# Tuning a minibinder against a Marinomonas DUF306 protein

Our target is a DUF306 domain-containing protein from Marinomonas.

Target sequence: MKTLLIFSCLVFSALAQAKEMPSTELIQARLDASGLTKVGQWNDSQDGISQRIDGGTIVITKDGFAAAMELVETSDSELELSFLKANNVCVSGALESIDMAQHTTLRQSMRKSFNSSLTAYENRATTSAWGYQFKTELAKHNGSTLAICGLR

Starting binder: SREEARATIRFYAEAARAAKDTDPEAFRRLYTALLYFYLDRASDRGAFEEVKAILYELDPEEFERFQKRLLKRLKRAIRR

Modelled complex:
């Protein structure tokens, strides 16, 4: 009985239905309406569309929302500000993509996951909620650090 | 919006000032709420500096400890 219940919980977690991400066009419209991105500044890319924003790049693919945000390592204040900006773009961008921007508990969960990448194995973290996966990573690129995130 | 976020920050700051010497539990809850604004919603330089100044005004020792921990974790992560 307990073994079957535990297995059922694990099976539901492992087999949790992955929700289909909204279309590229709908995500684009939601990000534009939110002010995170601007109408008319999207470019075609190999895997979807992208837009340069202050401090990084937002990408929308058939798989969902992504962003790559630059950490500014010139001073403690700039590093702190760029990390907080990356957190906001990643979390708010992901939530706007699925029309959950006002969901306070989910926002806090995603923020916690984003921050946990600072100490997590390989600087990566994942959280799952509502059938979506929110992934975060800190990665080196050309001698600097990017905060990379996605919702799919 | 930026205007709404700024108004909310100022409202919480005023409430925290009023509670500082009279209601320690309320003060700590309001301070924690301001820290969440600092972590989650302060996305432009103006808001970042305003919330930072408020947190330092309300409890400079606690804010300095918080920043030190965050920066230590950040610096360790970027060295990996």
């Amino acid at each position: 009985m307990k073994t079957l219940l535990i297995f059922s919980c694990l099976v539901f977690s492992a087999l949790a239905q992955a929700k289909e991400m909204p279309s590229t066009e709908l995500i684009q419209a939601r990000l534009d309406a939110s002010g995170l991105t601007k109408v008319g500044q999207w470019n075609d890319s190999q895997d979807g569309i992208s837009q340069r924003i202050d401090g990084g790049t937002i990408v929308i693919t058939k798989d969902g929302f992504a962003a790559a945000m630059e950490l500014v390592e010139t001073s403690d204040s700039e590093l702190e500000l760029s990390f907080l900006k990356a957190n906001n773009v990643c979390v708010s961008g992901a939530l706007e993509s699925i029309d959950m921007a006002q969901h306070t508990t989910l926002r806090q969960s995603m923020r916690k996951s984003f921050n946990s990448s600072l100490t997590a194995y390989e600087n990566r973290a994942t959280t799952s909620a509502w059938g979506y996966q929110f992934k975060t990573e800190l990665a080196k690129h050309n001698g600097s650090t990017l905060a990379i995130c996605g919702l799919r | 919006s930026r205007e709404e976020a700024r108004a909310t920050i100022r409202f919480y700051a005023e409430a925290a000032r009023a509670a500082k010497d009279t209601d320690p539990e309320a003060f700590r809850r309001l301070y924690t709420a301001l820290l969440y604004f600092y972590l989650d919603r302060a996305s432009d330089r103006g808001a970042f500096e305003e919330v930072k100044a408020i947190l330092y005004e309300l409890d400079p020792e606690e804010f300095e400890r918080f920043q030190k921990r965050l920066l230590k974790r950040l610096k360790r992560a970027i060295r990996r």

Every structure and binding effect here is computed rather than measured.

## Variant 1

The p.Tyr36Asn + p.Leu39Gln change is predicted to help binding greatly. Originally, both binder residues simply rest against target Arg111. Their replacements, on helix 2, hydrogen-bond to it, and Gln39 also touches target Leu84. Amide oxygens probably suit this arginine better than nonpolar contact alone. We carry both mutations forward as our baseline.

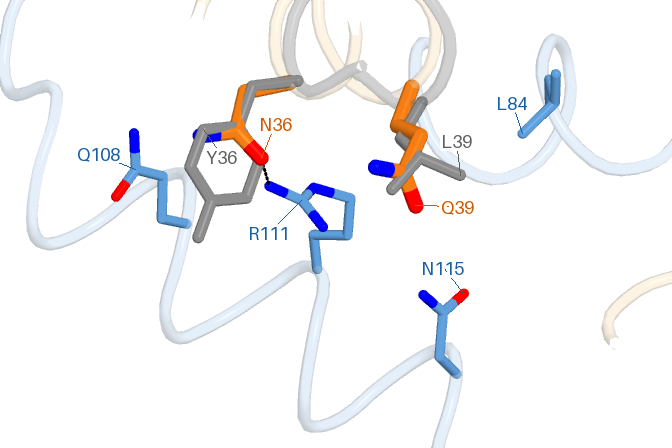
Here are p.Tyr36Asn + p.Leu39Gln, with old side chains gray, new ones orange, and target Leu84, Gln108, Arg111 and Asn115 blue. Here and below, any dashes link polar atoms that lie close in one sampled model; the text goes by what most predictions agree on, which may be fewer bonds.

## Variant 2

As a result of p.Asp40Leu + p.Leu74Val + p.Arg80Leu, predicted affinity decreases sharply. Binder Leu40 still lies against target Arg107 and Arg111, but cannot form aspartate's salt bridge to Arg111. Binder Val74 keeps leucine's partners, and position 80 has little contact to lose, so the missing charge is our likeliest explanation. The baseline stays.

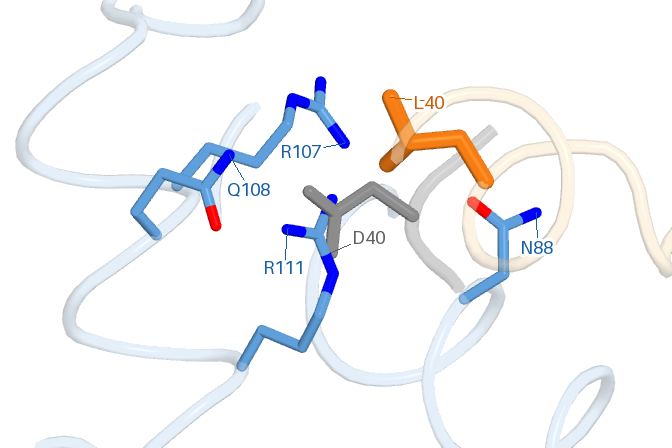
We see p.Asp40Leu beside target Asn88, Arg107 and Arg111.

## Variant 3

In the prediction, p.Asn36Gln + p.Asp40Tyr + p.Arg80Asn appears detrimental to binding. The binder's longer Gln36 loses the hydrogen bond to target Arg111, while Tyr40 trades the salt bridge for a hydrogen bond to target Asn115. Binder position 80 remains peripheral. The new bond seems insufficient to offset a looser hold on the arginine.

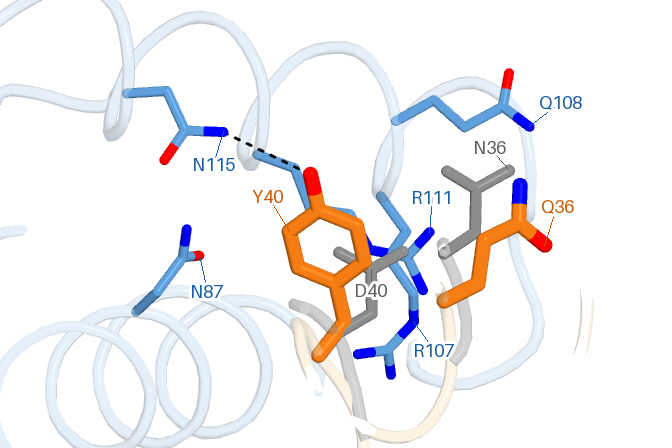
This view shows p.Asn36Gln + p.Asp40Tyr with target Asn87, Arg111 and Asn115.

## Variant 4

The p.Leu74Met + p.Arg80Gln change is expected to hurt binding badly. Binder Met74 retains target Leu79, Phe83 and Leu118 and adds Glu80, while binder position 80 loses only glancing contacts. A flexible methionine may cost more to hold in place, but the contacts don't explain so large a drop.

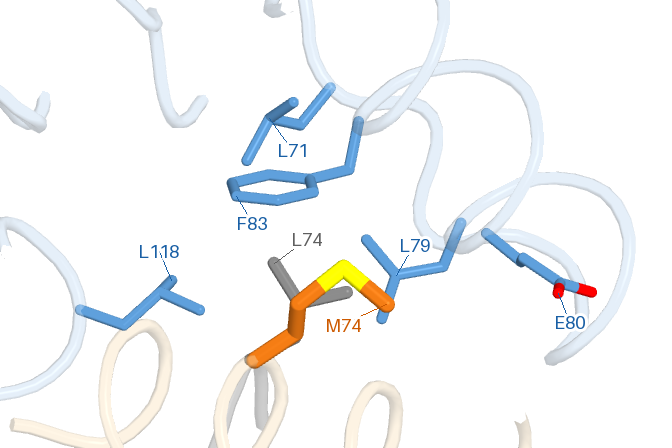
Here p.Leu74Met sits among target Leu79, Glu80, Phe83 and Leu118.

## Variant 5

With p.Asp40Ala + p.Arg45Ile, computed affinity decreases. Each mutation removes a salt bridge, to target Arg111 and Glu78 respectively, and binder Asn36 loses its hydrogen bond too. Binder Ala42 now meets target Leu84 and Lys85, apparently without making up for those polar interactions.

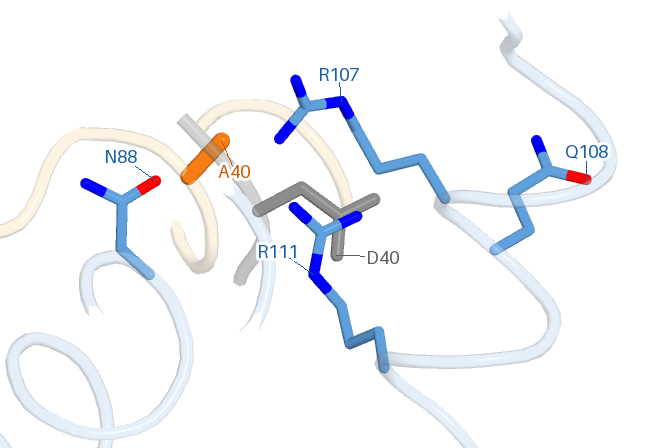
Target Asn88, Arg107 and Arg111 are drawn around p.Asp40Ala.

## Variant 6

The pair p.Asp40Lys + p.Phe63Thr appears highly detrimental to modelled binding. Binder Lys40 brings a positive charge toward target Arg107 and Arg111, and both the salt bridge and binder Asn36's hydrogen bond disappear. Repulsion is plausible, though replacing binder Phe63, which only grazes target Glu80, could also matter.

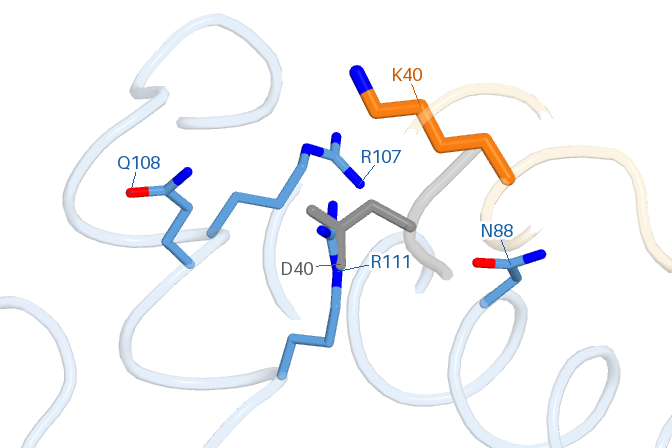
We see p.Asp40Lys with target Asn88, Arg107 and Arg111.

## Variant 7

The p.Phe48Glu + p.Leu74Met + p.Arg80Lys change is predicted to hurt binding severely. On binder helix 3, Phe48 covers target Leu81 and Leu84; glutamate, poorly suited to that greasy surface, largely leaves it. Binder Arg45 also loses its salt bridge to target Glu78. The other mutations alter contacts little, but we cannot clear them of blame.

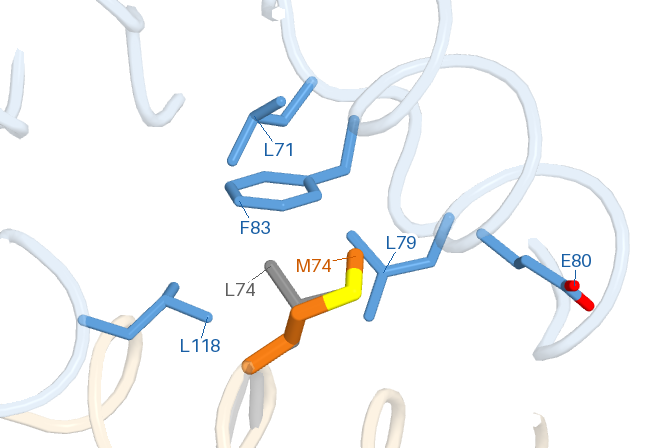
This view places p.Leu74Met beside target Leu79, Phe83 and Leu118.

## Variant 8

As a result of p.Gln39Ile + p.Leu71Met, expected affinity falls steeply. Binder Ile39 still touches target Arg111, but gives up the hydrogen bond and the contact with target Leu84. Binder Met71 keeps leucine's neighbours, which points us toward the lost amide as the cause.

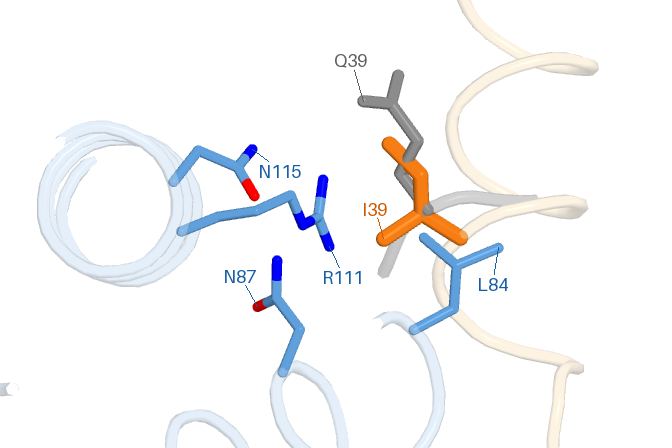
Here is p.Gln39Ile with target Leu84, Asn87 and Arg111.

## Variant 9

The combination p.Arg73Asp + p.Leu74Ile + p.Ala77Gly appears beneficial to predicted binding. On binder helix 4, Asp73 stays against target Leu118 but loses arginine's hydrogen bond to the target's Asn115 backbone. Binder Ile74 keeps the same hydrophobic partners, Gly77 merely brushes the surface, and Lys75 gains contact with target Leu79.

Perhaps the helix seats better, though the contacts offer no clear explanation and no single mutation earns the credit. All three join the baseline.

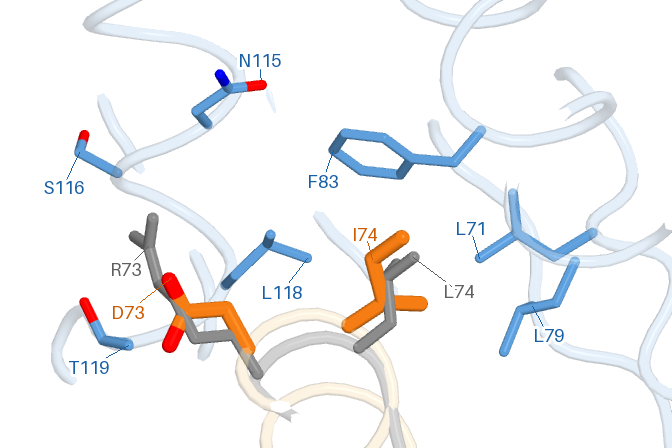
We see p.Arg73Asp + p.Leu74Ile with target Leu79, Phe83, Asn115 and Leu118.

## Variant 10

The p.Tyr38Glu + p.Asp73Tyr change is computed to hurt binding greatly. No reliable bound arrangement emerges, so we cannot describe new contacts. In the baseline, binder Tyr38 hydrogen-bonds to target Glu80 and leans on Leu84. Glutamate there could repel Glu80, although the added bulk at binder position 73 may contribute.

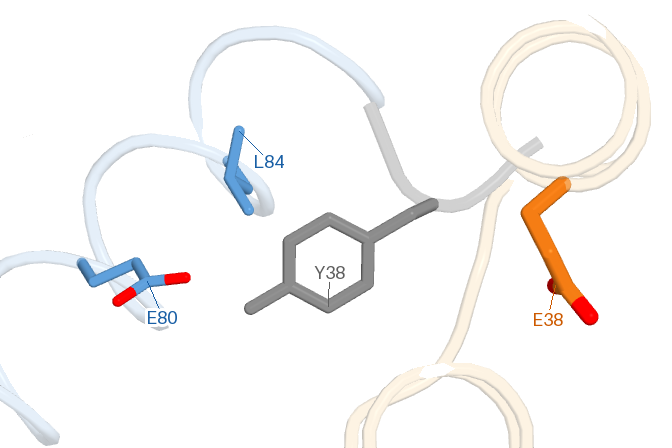
With the variant laid onto the baseline's pose, p.Tyr38Glu appears beside target Glu80 and Leu84.

## Variant 11

With p.Thr8Ser + p.Ile78Val, predicted affinity roughly holds. Binder position 8 makes no lasting target contact either way. The smaller Val78 lets go of target Leu71 and Leu79, but keeps target Glu73, Thr145 and the backbone hydrogen bond to Lys140. Some trimming seems tolerable here, and the baseline stands.

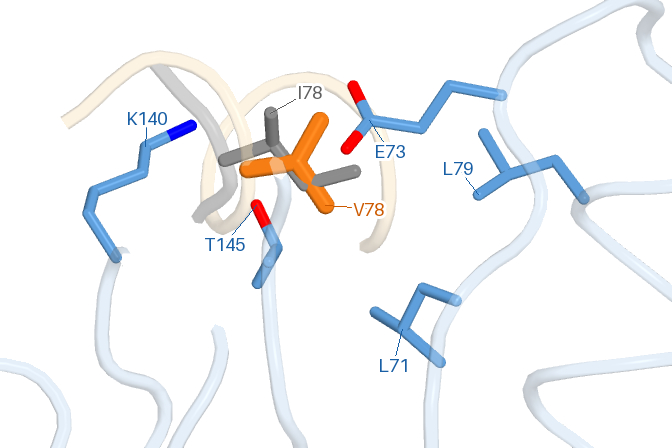
Target Leu71, Glu73, Leu79, Lys140 and Thr145 surround p.Ile78Val.

## Variant 12

The set p.Ala18Arg + p.Arg41Val + p.Ser43Leu appears inconsequential for modelled binding. Binder position 18 stays off the interface, and Val41 removes a positive charge near target Arg107. Binder Leu43 exchanges a hydrogen bond to target Asn88 for packing against Lys85, Asn88 and Val89, while binder Arg45 loses its salt bridge. Gains and losses may cancel, and nothing is carried forward.

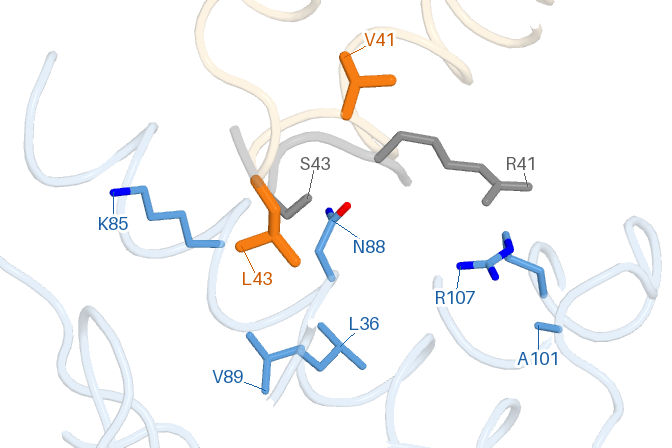
Here are p.Arg41Val + p.Ser43Leu with target Lys85, Asn88, Val89 and Arg107.

## Variant 13

The p.Leu71Arg + p.Ile78Tyr change is expected to hurt binding substantially. Binder Arg71 gains a salt bridge to target Glu80, yet both mutated positions lose target Leu79. The bulky Tyr78 also forfeits the backbone hydrogen bond to target Lys140. Close fit probably matters more here than an extra charge pair.

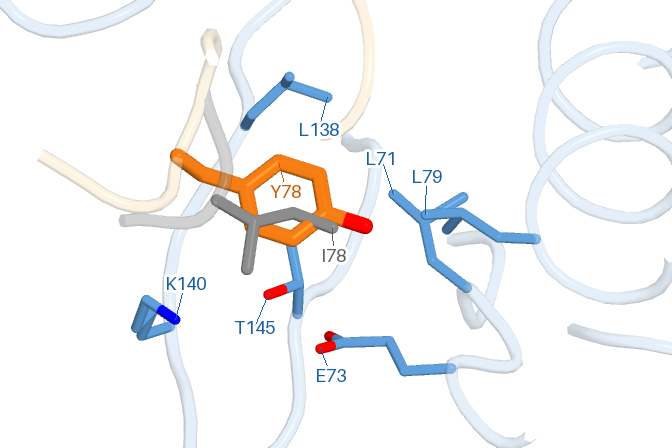
This view shows p.Ile78Tyr among target Leu71, Glu73, Leu79 and Lys140.

## Variant 14

As a result of p.Arg41Gln + p.Gln67Arg, computed affinity decreases. Binder Arg67 turns a hydrogen bond with target Glu80 into a salt bridge. Meanwhile, binder Gln41 leaves target Arg107, binder Gln39 loses its hydrogen bond to target Arg111, and binder Asp40 stops packing against either arginine. Those losses may outweigh the new bridge.

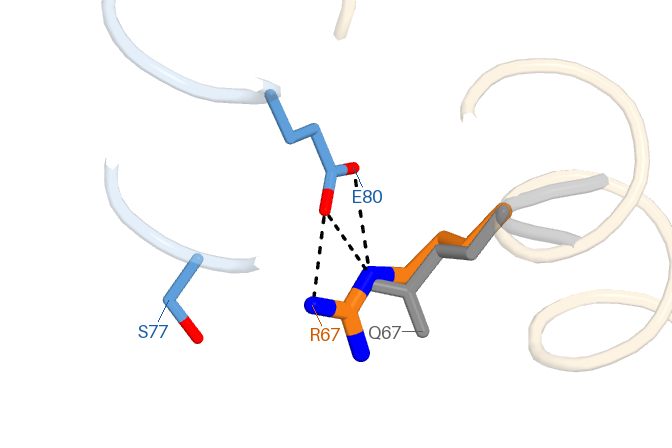
We see p.Gln67Arg beside target Ser77 and Glu80.

## Variant 15

In the prediction, p.Phe63Ser + p.Gly77His appears strongly detrimental to binding. Where glycine hardly reaches, binder His77 hydrogen-bonds to target Asn123 and touches Leu138, so the contacts don't explain the loss. Histidine may crowd the helix, or binder Phe63 may support the binder's own fold, which would also fit variant 6.

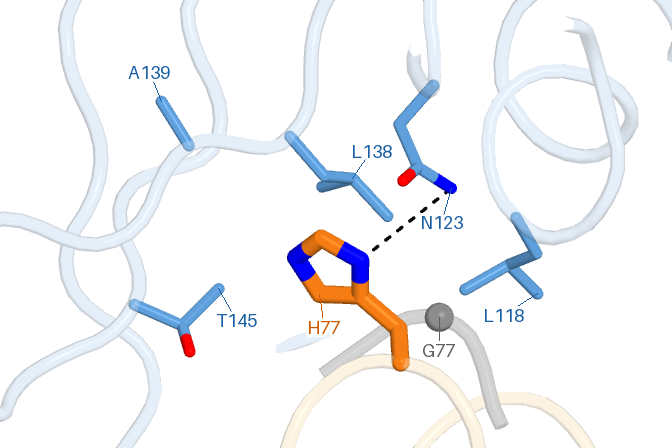
Here p.Gly77His is drawn with target Leu118, Asn123 and Leu138.

## Variant 16

The p.Phe48Leu + p.Ile74Val change is predicted to be about neutral for binding. Binder Leu48 shifts from target Leu81 and Leu84 to Lys85, and binder Val74 keeps target Leu79 and Phe83 but loses Leu118. New hydrogen bonds, including one from binder Lys52 to target Ser77, may compensate. We keep the baseline.

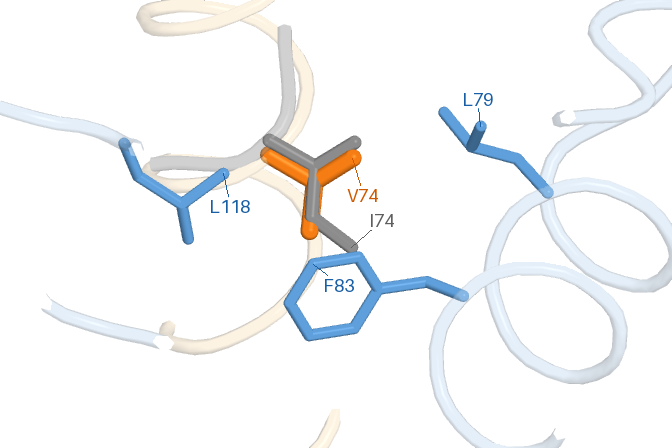
Target Leu79, Phe83 and Leu118 frame p.Ile74Val.

## What this target wants

Our best design is variant 9, carrying p.Tyr36Asn + p.Leu39Gln + p.Arg73Asp + p.Leu74Ile + p.Ala77Gly. It is predicted to bind far better than the starting binder, with a confidently modelled interface.

Final binder: SREEARATIRFYAEAARAAKDTDPEAFRRLYTALLNFYQDRASDRGAFEEVKAILYELDPEEFERFQKRLLKDIKRGIRR

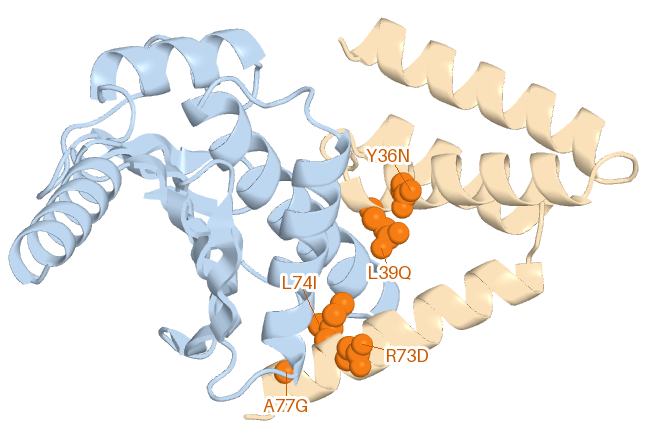
The whole final complex shows the target in pale blue, the binder in pale orange, and side chains that differ from the start as orange spheres.

So what do the predictions favor? Around target Arg111, they favor polar partners: binder Asn36 and Gln39 for hydrogen bonds, and Asp40 for a salt bridge. The best design also keeps binder Tyr38 and Gln67 hydrogen-bonded to target Glu80.

Across target Leu79, Phe83 and Leu118, they favor branched aliphatic side chains, supplied by binder Leu70, Leu71, Ile74 and Ile78, with Lys75 pairing with target Asp76 alongside. Valine seems tolerated at binder positions 74 and 78, as does leucine at 48. Binder Asp73, Ile74 and Gly77 are supported as an improvement only together.

The predictions discourage replacing binder Asp40, putting glutamate at 38 or 48, making 63 small and polar, or using methionine at 74 or tyrosine at 78. Each warning comes from combined mutations, so it remains an inference. And an added salt bridge to target Glu80 brings no predicted gain when existing packing and hydrogen bonds are lost along with it.